Interviewer: How does an antibody grip a surface where oily side chains lie among charged residues and exposed backbone? That is the problem posed by this PilZ domain-containing protein from Novosphingobium.

The target is: MTAILYGECVSARDTATVRIWALANEGCDLEIDTPTGMFDSDVALWIGAVGPFAATITQTPIEPSARRVAVRFKEPLDGRILQHFNA

The starting antibody Fv is: VH: EVQLLESGGGVVQPGGSLRLSCAASGFTKKPLFANWVRQAPGRGLEWVSAIDETVDRKYYADSVKGRFTISRDNSKNTLYLQMNSLRAEDTAVYYCAKQFSLSTPEYEDDDFEYWGQGTLVTVSS VL: DIVMTQSPLSLPVTPGEPASISCRSSQSRYYSLGVSSLDWYLQKPGQSPQLLIYLTSIRDSGVPDRFSGSGSGTDFTLKISRVEAEDVGVYYCMQRVKGRRTFGQGTRLEIK

Computed backbone of the complex, before any changes:
């Protein structure tokens, strides 16, 4: 069962609250409510109190109205950390 | 072998300034997040400041905001804490601590976080 | 701001017996149920703090199996299954919120 998690996507100047799903070793999907300043930058992802996870936002090629983006982690997540979120 | 080495502590009058340094060596993975934590004599640990090393986002405890500035110089692998307008309650041992990437543990020696030995700052008349 | 409250503050233990330290966080609403996490540190006499447990239950490298962490929500526990003389020191819990860290007040573990 894939759980929806809540967190923050952080850059040098901006912070956005996100919903996080499809969390895997290589990355996850984000739903960002405030789509300014985040589209093509390196970010730090916090999943609840856990992090930071260094990531790069992968732009979706579709829909200006879409608030979902994928992120790729700069290094794959530790399996024990993934288990923490899926337990 | 990973080493963090703080320096720059000393005795200073109230209202004075000091700059602490934390030199890092021996890293095989890039640090993710760096912190300053202090411990007043006979007291517990108190977080002071942090920097996210990938997005250059800085964080400060309310007790030091506006007086302390965290920074880094990647060319020297060095973290800094500029402390201005020092007060008696800033007297403490100051530790730097660095958190590594939370990657898959393919190597037996992976630690999540490393600490320096600390440097003493004394603020007294 | 969150407050981390540890119990007990002083913990005398007979060698070979178990020990348990509790930590309560004043805030859990930023986390989904089951995702809150907490780190544990040990500061041995005259030494810098060292990380023992990350993310509630993950032991750092070289930490013996006798140390275990558990908990969720606002309540967390560090257990030592059989205390040894080298375990003496002050134990701190710590939680991060939005890049900020808050430490508990510490639990001094001593051999009686």
């Amino acid at each position: 069962m894939t759980a929806i998690l809540y967190g923050e996507c952080v850059s040098a100047r901006d912070t956005a609250t996100v919903r996080i799903w499809a969390l895997a070793n290589e990355g996850c999907d984000l739903e960002i409510d405030t789509p300014t300043g985040m589209f093509d930058s390196d970010v730090a992802l916090w999943i609840g109190a856990v992090g930071p996870f260094a990531a790069t936002i992968t732009q979706t090629p579709i829909e200006p109205s879409a608030r979902r983006v994928a992120v790729r982690f700069k290094e794959p997540l530790d399996g024990r950390i993934l288990q923490h979120f899926n337990a | 072998e990973v080493q963090l080495l703080e320096s720059g502590g000393g005795v200073v009058q109230p209202g004075g300034s000091l700059r602490l340094s934390c030199a890092a060596s021996g890293f095989t993975k890039k640090p993710l997040f760096a912190n300053w934590v202090r411990q007043a004599p006979g007291r517990g640990l108190e977080w002071v400041s942090a920097i996210d090393e990938t997005v250059d986002r800085k964080y400060y405890a309310d007790s030091v905001k506006g007086r302390f500035t965290i920074s880094r110089d990647n060319s020297k692998n060095t973290l800094y804490l500029q402390m201005n307008s020092l007060r008696a309650e800033d007297t403490a041992v100051y530790y730097c601590a660095k958190q590594f990437s939370l990657s898959t543990p393919e190597y037996e020696d992976d630690d999540f976080e490393y600490w320096g030995q600390g440097t003493l700052v004394t603020v007294s008349s | 701001d969150i407050v981390m409250t540890q119990s007990p503050l002083s913990l005398p233990v007979t060698p070979g017996e178990p020990a348990s330290i509790s930590c309560r966080s004043s805030q859990s609403r930023y986390y989904s149920l089951g995702v809150s996490s907490l780190d544990w540190y040990l500061q041995k006499p005259g030494q810098s703090p060292q990380l023992l447990i990350y993310l509630t239950s993950i032991r750092d490298s070289g930490v013996p199996d006798r140390f275990s962490g558990s908990g969720s929500g606002t309540d967390f526990t560090l257990k030592i299954s059989r205390v040894e003389a080298e375990d003496v020191g002050v134990y701190y819990c710590m939680q991060r919120v939005k890049g900020r860290r808050t430490f508990g007040q510490g639990t001094r573990l001593e051999i009686k």

Designer: It has to cover the oily parts while giving polar groups partners. Every structure and outcome here is computed, with no binding measurements involved. Numbering is sequential along each chain. Antibody residues are marked heavy or light, and the rest are the target's.

Interviewer: What does heavy L102Y+T104P do?

Designer: Heavy Leu102 lies against Phe53 and Ile81 and shares a backbone hydrogen bond with Asp78. Heavy Thr104 bonds to the Pro76 and Leu77 backbone. The pair is predicted to boost binding and becomes the running best. Tyrosine also covers Val50 and Gly51, bonding to the latter's backbone, while proline rests on Asp78. Broader coverage may outweigh the lost bonds.

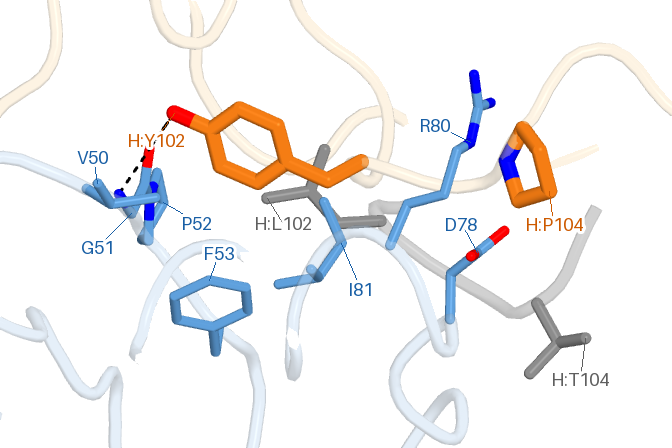
Heavy L102Y+T104P near Gly51, Phe53 and Asp78, with old side chains gray, new ones orange and target residues blue. Only one of the repeated predictions is pictured each time, with dashes for its possible hydrogen bonds; a bond that most other predictions lack is treated as absent in the text.

Interviewer: And heavy R57N+Y59W with light Y30F+K98N?

Designer: Heavy Arg57 hydrogen-bonds to Ser11, Asp14 and Thr15, and heavy Tyr59 grazes Val10. Light Tyr30 meets Gly48 and Ala49, and light Lys98 meets Glu8. The modelled interaction gets much weaker, and no reliable pose emerges. Asparagine may be too short for arginine's bonds, though four substitutions blur the cause.

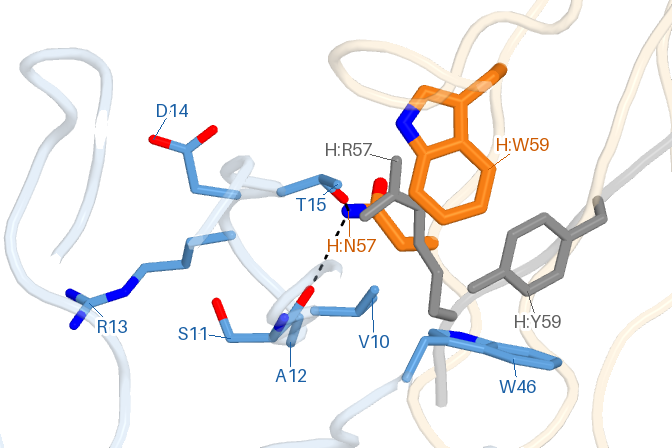
Heavy R57N+Y59W near Val10, Thr15 and Trp46.

Interviewer: What about light T56L+K98N?

Designer: Light Thr56 skims His84, while light Lys98 lies against Glu8. This is predicted to diminish binding sharply. Leucine settles on His84, but asparagine hardly reaches Glu8. Losing a long, positive side chain beside that acid may be the cost.

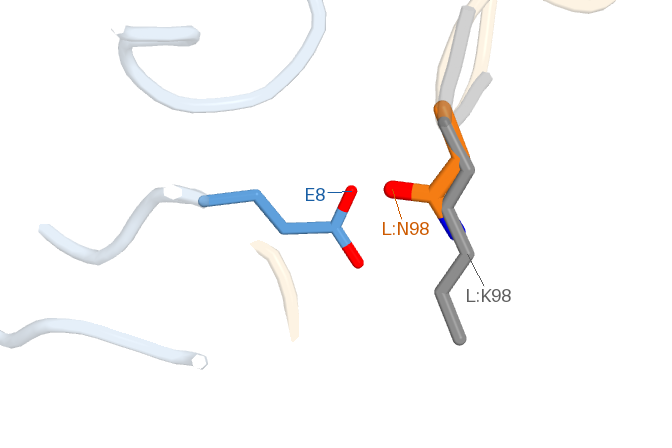
Light K98N beside Glu8.

Interviewer: How does heavy R57L+Y102N fare?

Designer: Heavy Arg57 holds the stretch from Val10 to Thr15, and heavy Tyr102 covers the Phe53 patch. The pair is predicted to destabilize the complex greatly, leaving its geometry uncertain. Leucine's side chain cannot hydrogen-bond and asparagine offers little oily surface, so either could be responsible.

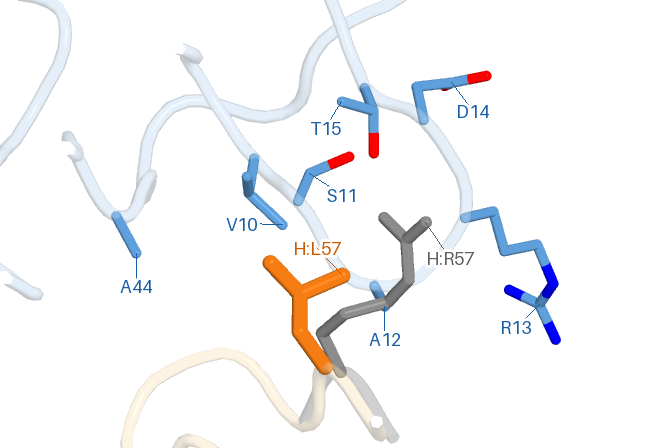
Heavy R57L, overlaid on the earlier pose, near Ser11, Asp14 and Thr15.

Interviewer: And light L55V+I58Y?

Designer: Light Leu55 touches Val50 and His84, and light Ile58 touches Arg80. The modelled interaction gets far weaker. Yet valine adds Ile81 and tyrosine bonds to Arg80's backbone, while heavy Arg57 loses its Ser11 bond. These contacts do not explain so large a drop.

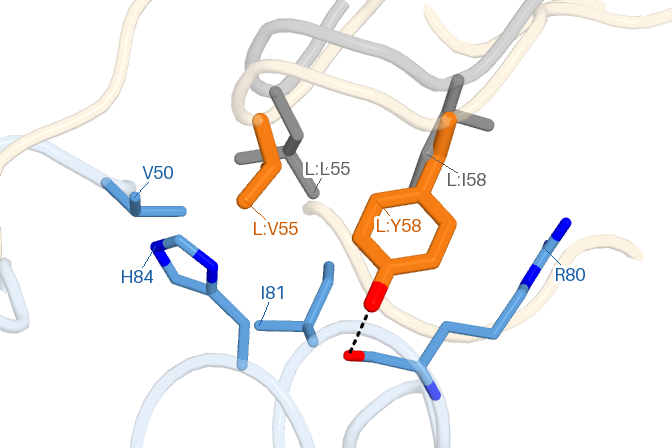
Light L55V+I58Y near Val50, Arg80 and His84.

Interviewer: What happens with heavy Y59W and light T56A?

Designer: Heavy Tyr59 only brushes Val10, as light Thr56 does His84. The design is predicted to diminish binding. Tryptophan meets Trp46 and alanine loses touch. Nearby contacts shift: heavy Arg57 trades Val10 for a Glu8 salt bridge, and heavy Thr54 leaves Ala54. The larger ring may displace its loop.

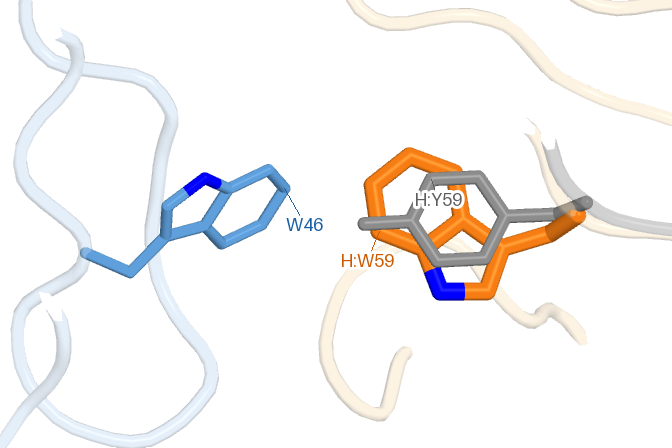
Heavy Y59W beside Trp46, with the old binder overlaid on the new pose.

Interviewer: And heavy P105E with light R96P?

Designer: Heavy Pro105 grazes Arg80. Light Arg96 lies on Trp46 and bonds to Gly51's backbone. Together the substitutions are predicted to destabilize the complex severely. Glutamate finds no steady partner, and proline keeps Trp46 but cannot donate a hydrogen bond. Heavy Gln99 also releases Gly51 and heavy Tyr102 leaves Val50, suggesting a wider disturbance.

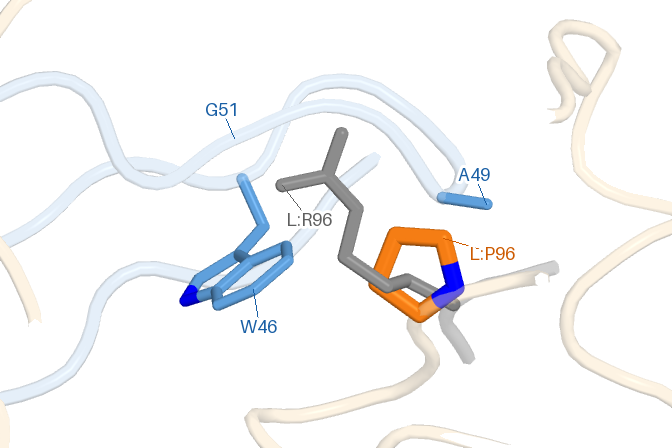
Light R96P near Trp46 and Gly51.

Interviewer: What comes of heavy L32V with light Y31H?

Designer: Heavy Leu32 scarcely reaches Pro52 and Ala54, and light Tyr31 has no steady contact. The modelled interaction gets stronger, making this the running best. Valine sits against Pro52, while histidine stays unengaged. Heavy Tyr102 gains a backbone bond with Asp78, and heavy Ser103 bonds to Glu75. The heavy loops may seat better, though neither substitution is isolated.

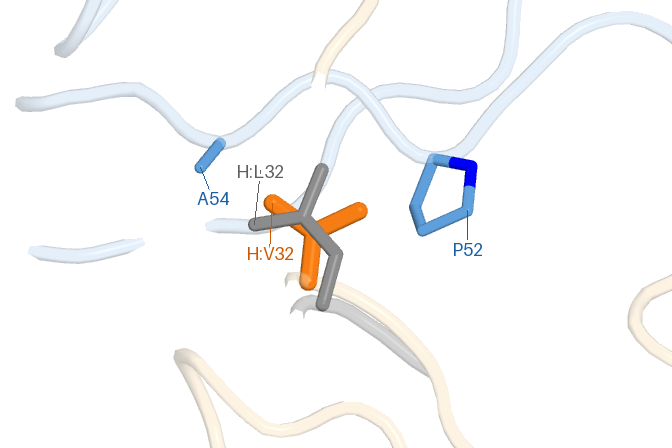
Heavy L32V near Pro52 and Ala54.

Interviewer: And heavy D52S+D56H+Q99L with light Y54S?

Designer: Heavy Gln99 bonds to Gly51's backbone. The other contacts are faint: heavy Asp52 with Ala44 and Pro52, heavy Asp56 with Ala12, and light Tyr54 with Arg80. The set is predicted to diminish binding greatly, with no dependable pose. Leucine may suit that polar backbone poorly, but the cause is unresolved.

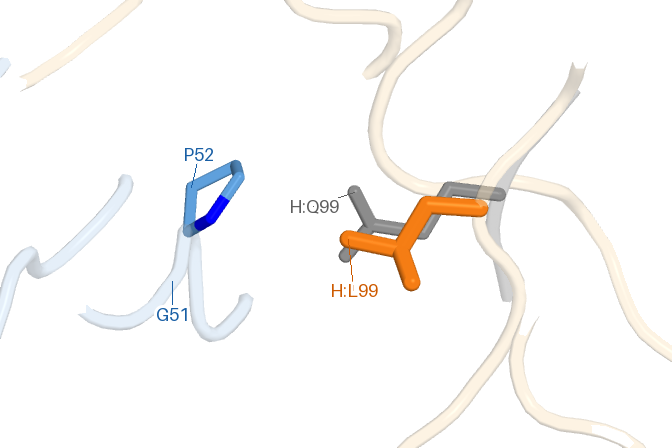
Heavy Q99L near Gly51 and Pro52.

Interviewer: What about heavy K29R+P31V+D52V with light R96Q?

Designer: Heavy Lys29 forms a salt bridge with Glu75, heavy Pro31 lacks a steady partner, and heavy Asp52 skims Ala44 and Pro52. Light Arg96 holds Trp46 and Gly51. This is predicted to stabilize the complex and becomes the running best. Heavy Val52 rests on Pro52, light Gln96 keeps arginine's contacts, and heavy Tyr59 now bonds to Trp46. Heavy Arg29 and heavy Val31 stay unengaged, and heavy Gln99 releases Gly51. Better packing around Pro52 and Trp46 may outweigh the lost polar contacts.

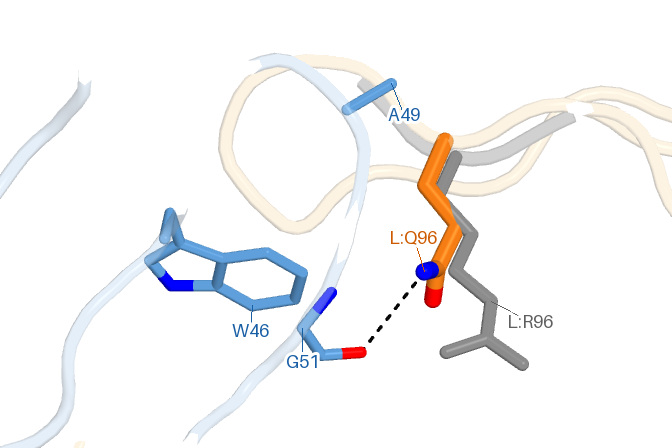
Light R96Q near Trp46 and Gly51.

Interviewer: And light S36I+K98R?

Designer: Light Ser36 bonds through its backbone to His84, and light Lys98 now just grazes Glu8. Predicted binding is about unchanged, so the running best stays. Isoleucine meets Ala49, while arginine bridges to Glu8 and bonds to Gly48 and Ala49. Losing the His84 bond and heavy Tyr102's Val50 contact may cancel those gains.

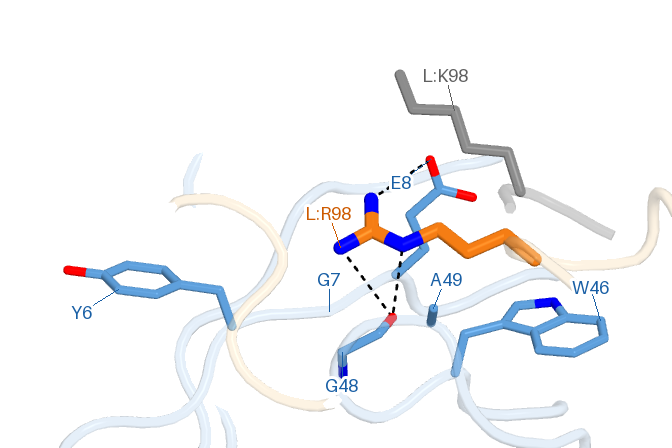
Light K98R near Glu8, Trp46 and Ala49.

Interviewer: How does heavy F33T+R57W do?

Designer: Heavy Phe33 covers Trp46 and Pro52, and heavy Arg57 grips Ser11, Asp14 and Thr15. The modelled interaction gets much weaker, and no pose can be trusted. Threonine probably covers too little, and tryptophan may be unable to reproduce arginine's bonds.

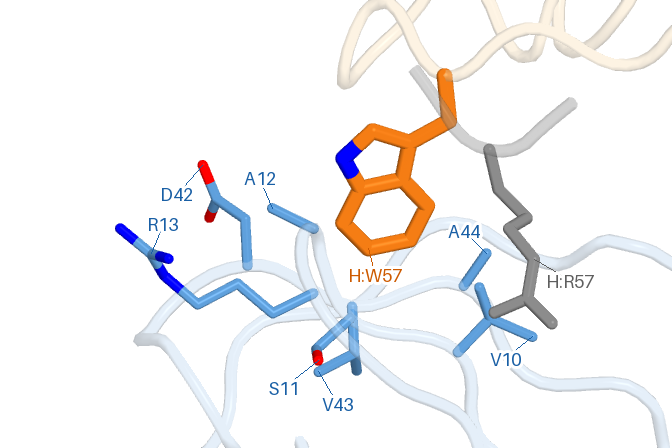
Heavy R57W near Val10, Ser11 and Ala12.

Interviewer: And heavy R57K+Y102W?

Designer: Heavy Arg57 makes those same bonds, while heavy Tyr102 covers Val50, Gly51, Phe53 and Ile81. The modelled interaction holds roughly level, and the pair is not carried forward. Lysine retains the Thr15 bond. Tryptophan covers the same patch and bonds to Pro52's backbone, though light Gln96 releases Gly51. Similar chemistry seems tolerated at both positions.

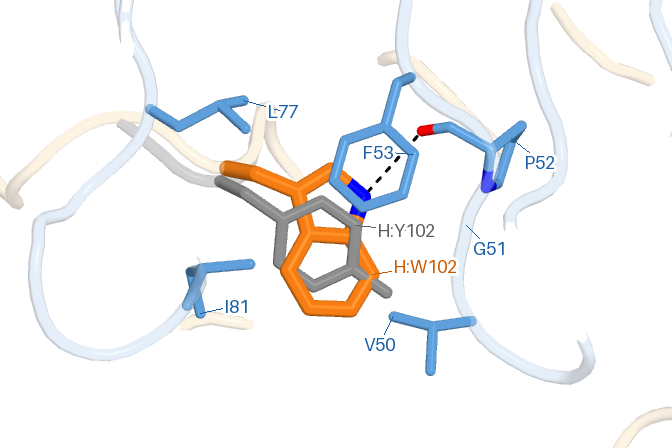
Heavy Y102W near Pro52, Phe53 and Ile81.

Interviewer: What does light L33N+K98R bring?

Designer: Light Leu33 brushes Tyr6 and Gly48, and light Lys98 brushes Glu8. Predicted stability hardly moves, and the running best stands. Asparagine makes only glancing contacts, while arginine forms a Glu8 salt bridge, which apparently adds little over having lysine nearby.

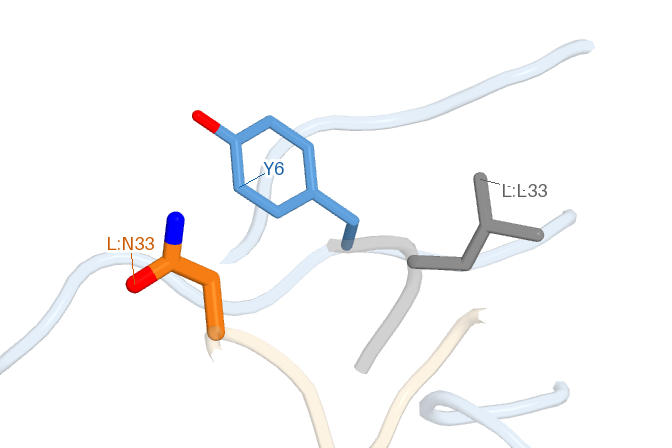
Light L33N beside Tyr6, with the old binder overlaid on the new pose.

Interviewer: And heavy V55K+Y102R with light V35P+T56A?

Designer: Heavy Val55 meets Ser11, Asp42 and Val43, and heavy Tyr102 covers the Phe53 patch. Light Val35 touches His84 and Phe85 and shares a backbone bond with Ala49, while light Thr56 skims His84. This is predicted to destabilize the complex greatly, and its arrangement is unclear. Charges may suit these packing sites badly, and proline could disrupt the backbone bond.

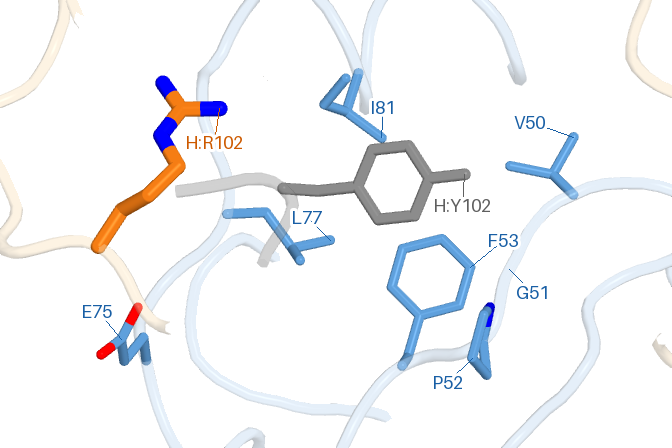
Heavy Y102R, overlaid on the earlier pose, near Val50, Phe53 and Ile81.

Interviewer: Which design is best overall?

Designer: The one carrying heavy K29R+P31V+L32V+D52V+L102Y+T104P and light Y31H+R96Q. Its modelled interaction is far stronger than the start's, and its interface is confidently predicted.

Its sequence is: VH: EVQLLESGGGVVQPGGSLRLSCAASGFTRKVVFANWVRQAPGRGLEWVSAIVETVDRKYYADSVKGRFTISRDNSKNTLYLQMNSLRAEDTAVYYCAKQFSYSPPEYEDDDFEYWGQGTLVTVSS VL: DIVMTQSPLSLPVTPGEPASISCRSSQSRYHSLGVSSLDWYLQKPGQSPQLLIYLTSIRDSGVPDRFSGSGSGTDFTLKISRVEAEDVGVYYCMQQVKGRRTFGQGTRLEIK

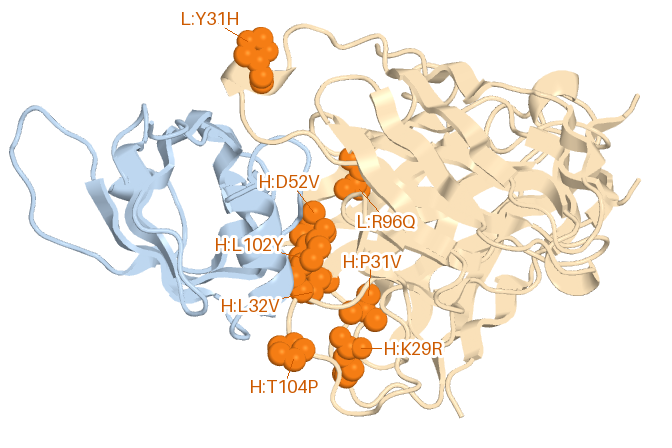
The whole final complex, with the target pale blue, the binder pale orange and side chains that differ from the start as orange spheres.

Interviewer: So what does this target want?

Designer: The predictions favor an aromatic ring at heavy 102 over Val50, Phe53 and Ile81, and a long, positive hydrogen-bond donor at heavy 57 beside Thr15. Around Trp46 and Pro52, they favor valines at heavy 32 and 52, phenylalanine at heavy 33, tyrosine at heavy 59 and a donor such as glutamine at light 96. Heavy serines 101 and 103 bond to Glu75, while oily side chains at light 35, 55 and 58 cover the target's helix.

They disfavor designs with asparagine or arginine at heavy 102, uncharged replacements at heavy 57, proline at light 35 or 96, or asparagine at light 98. Because the substitutions come in groups, these preferences are inferences, and extra contacts alone do not ensure stronger predicted binding.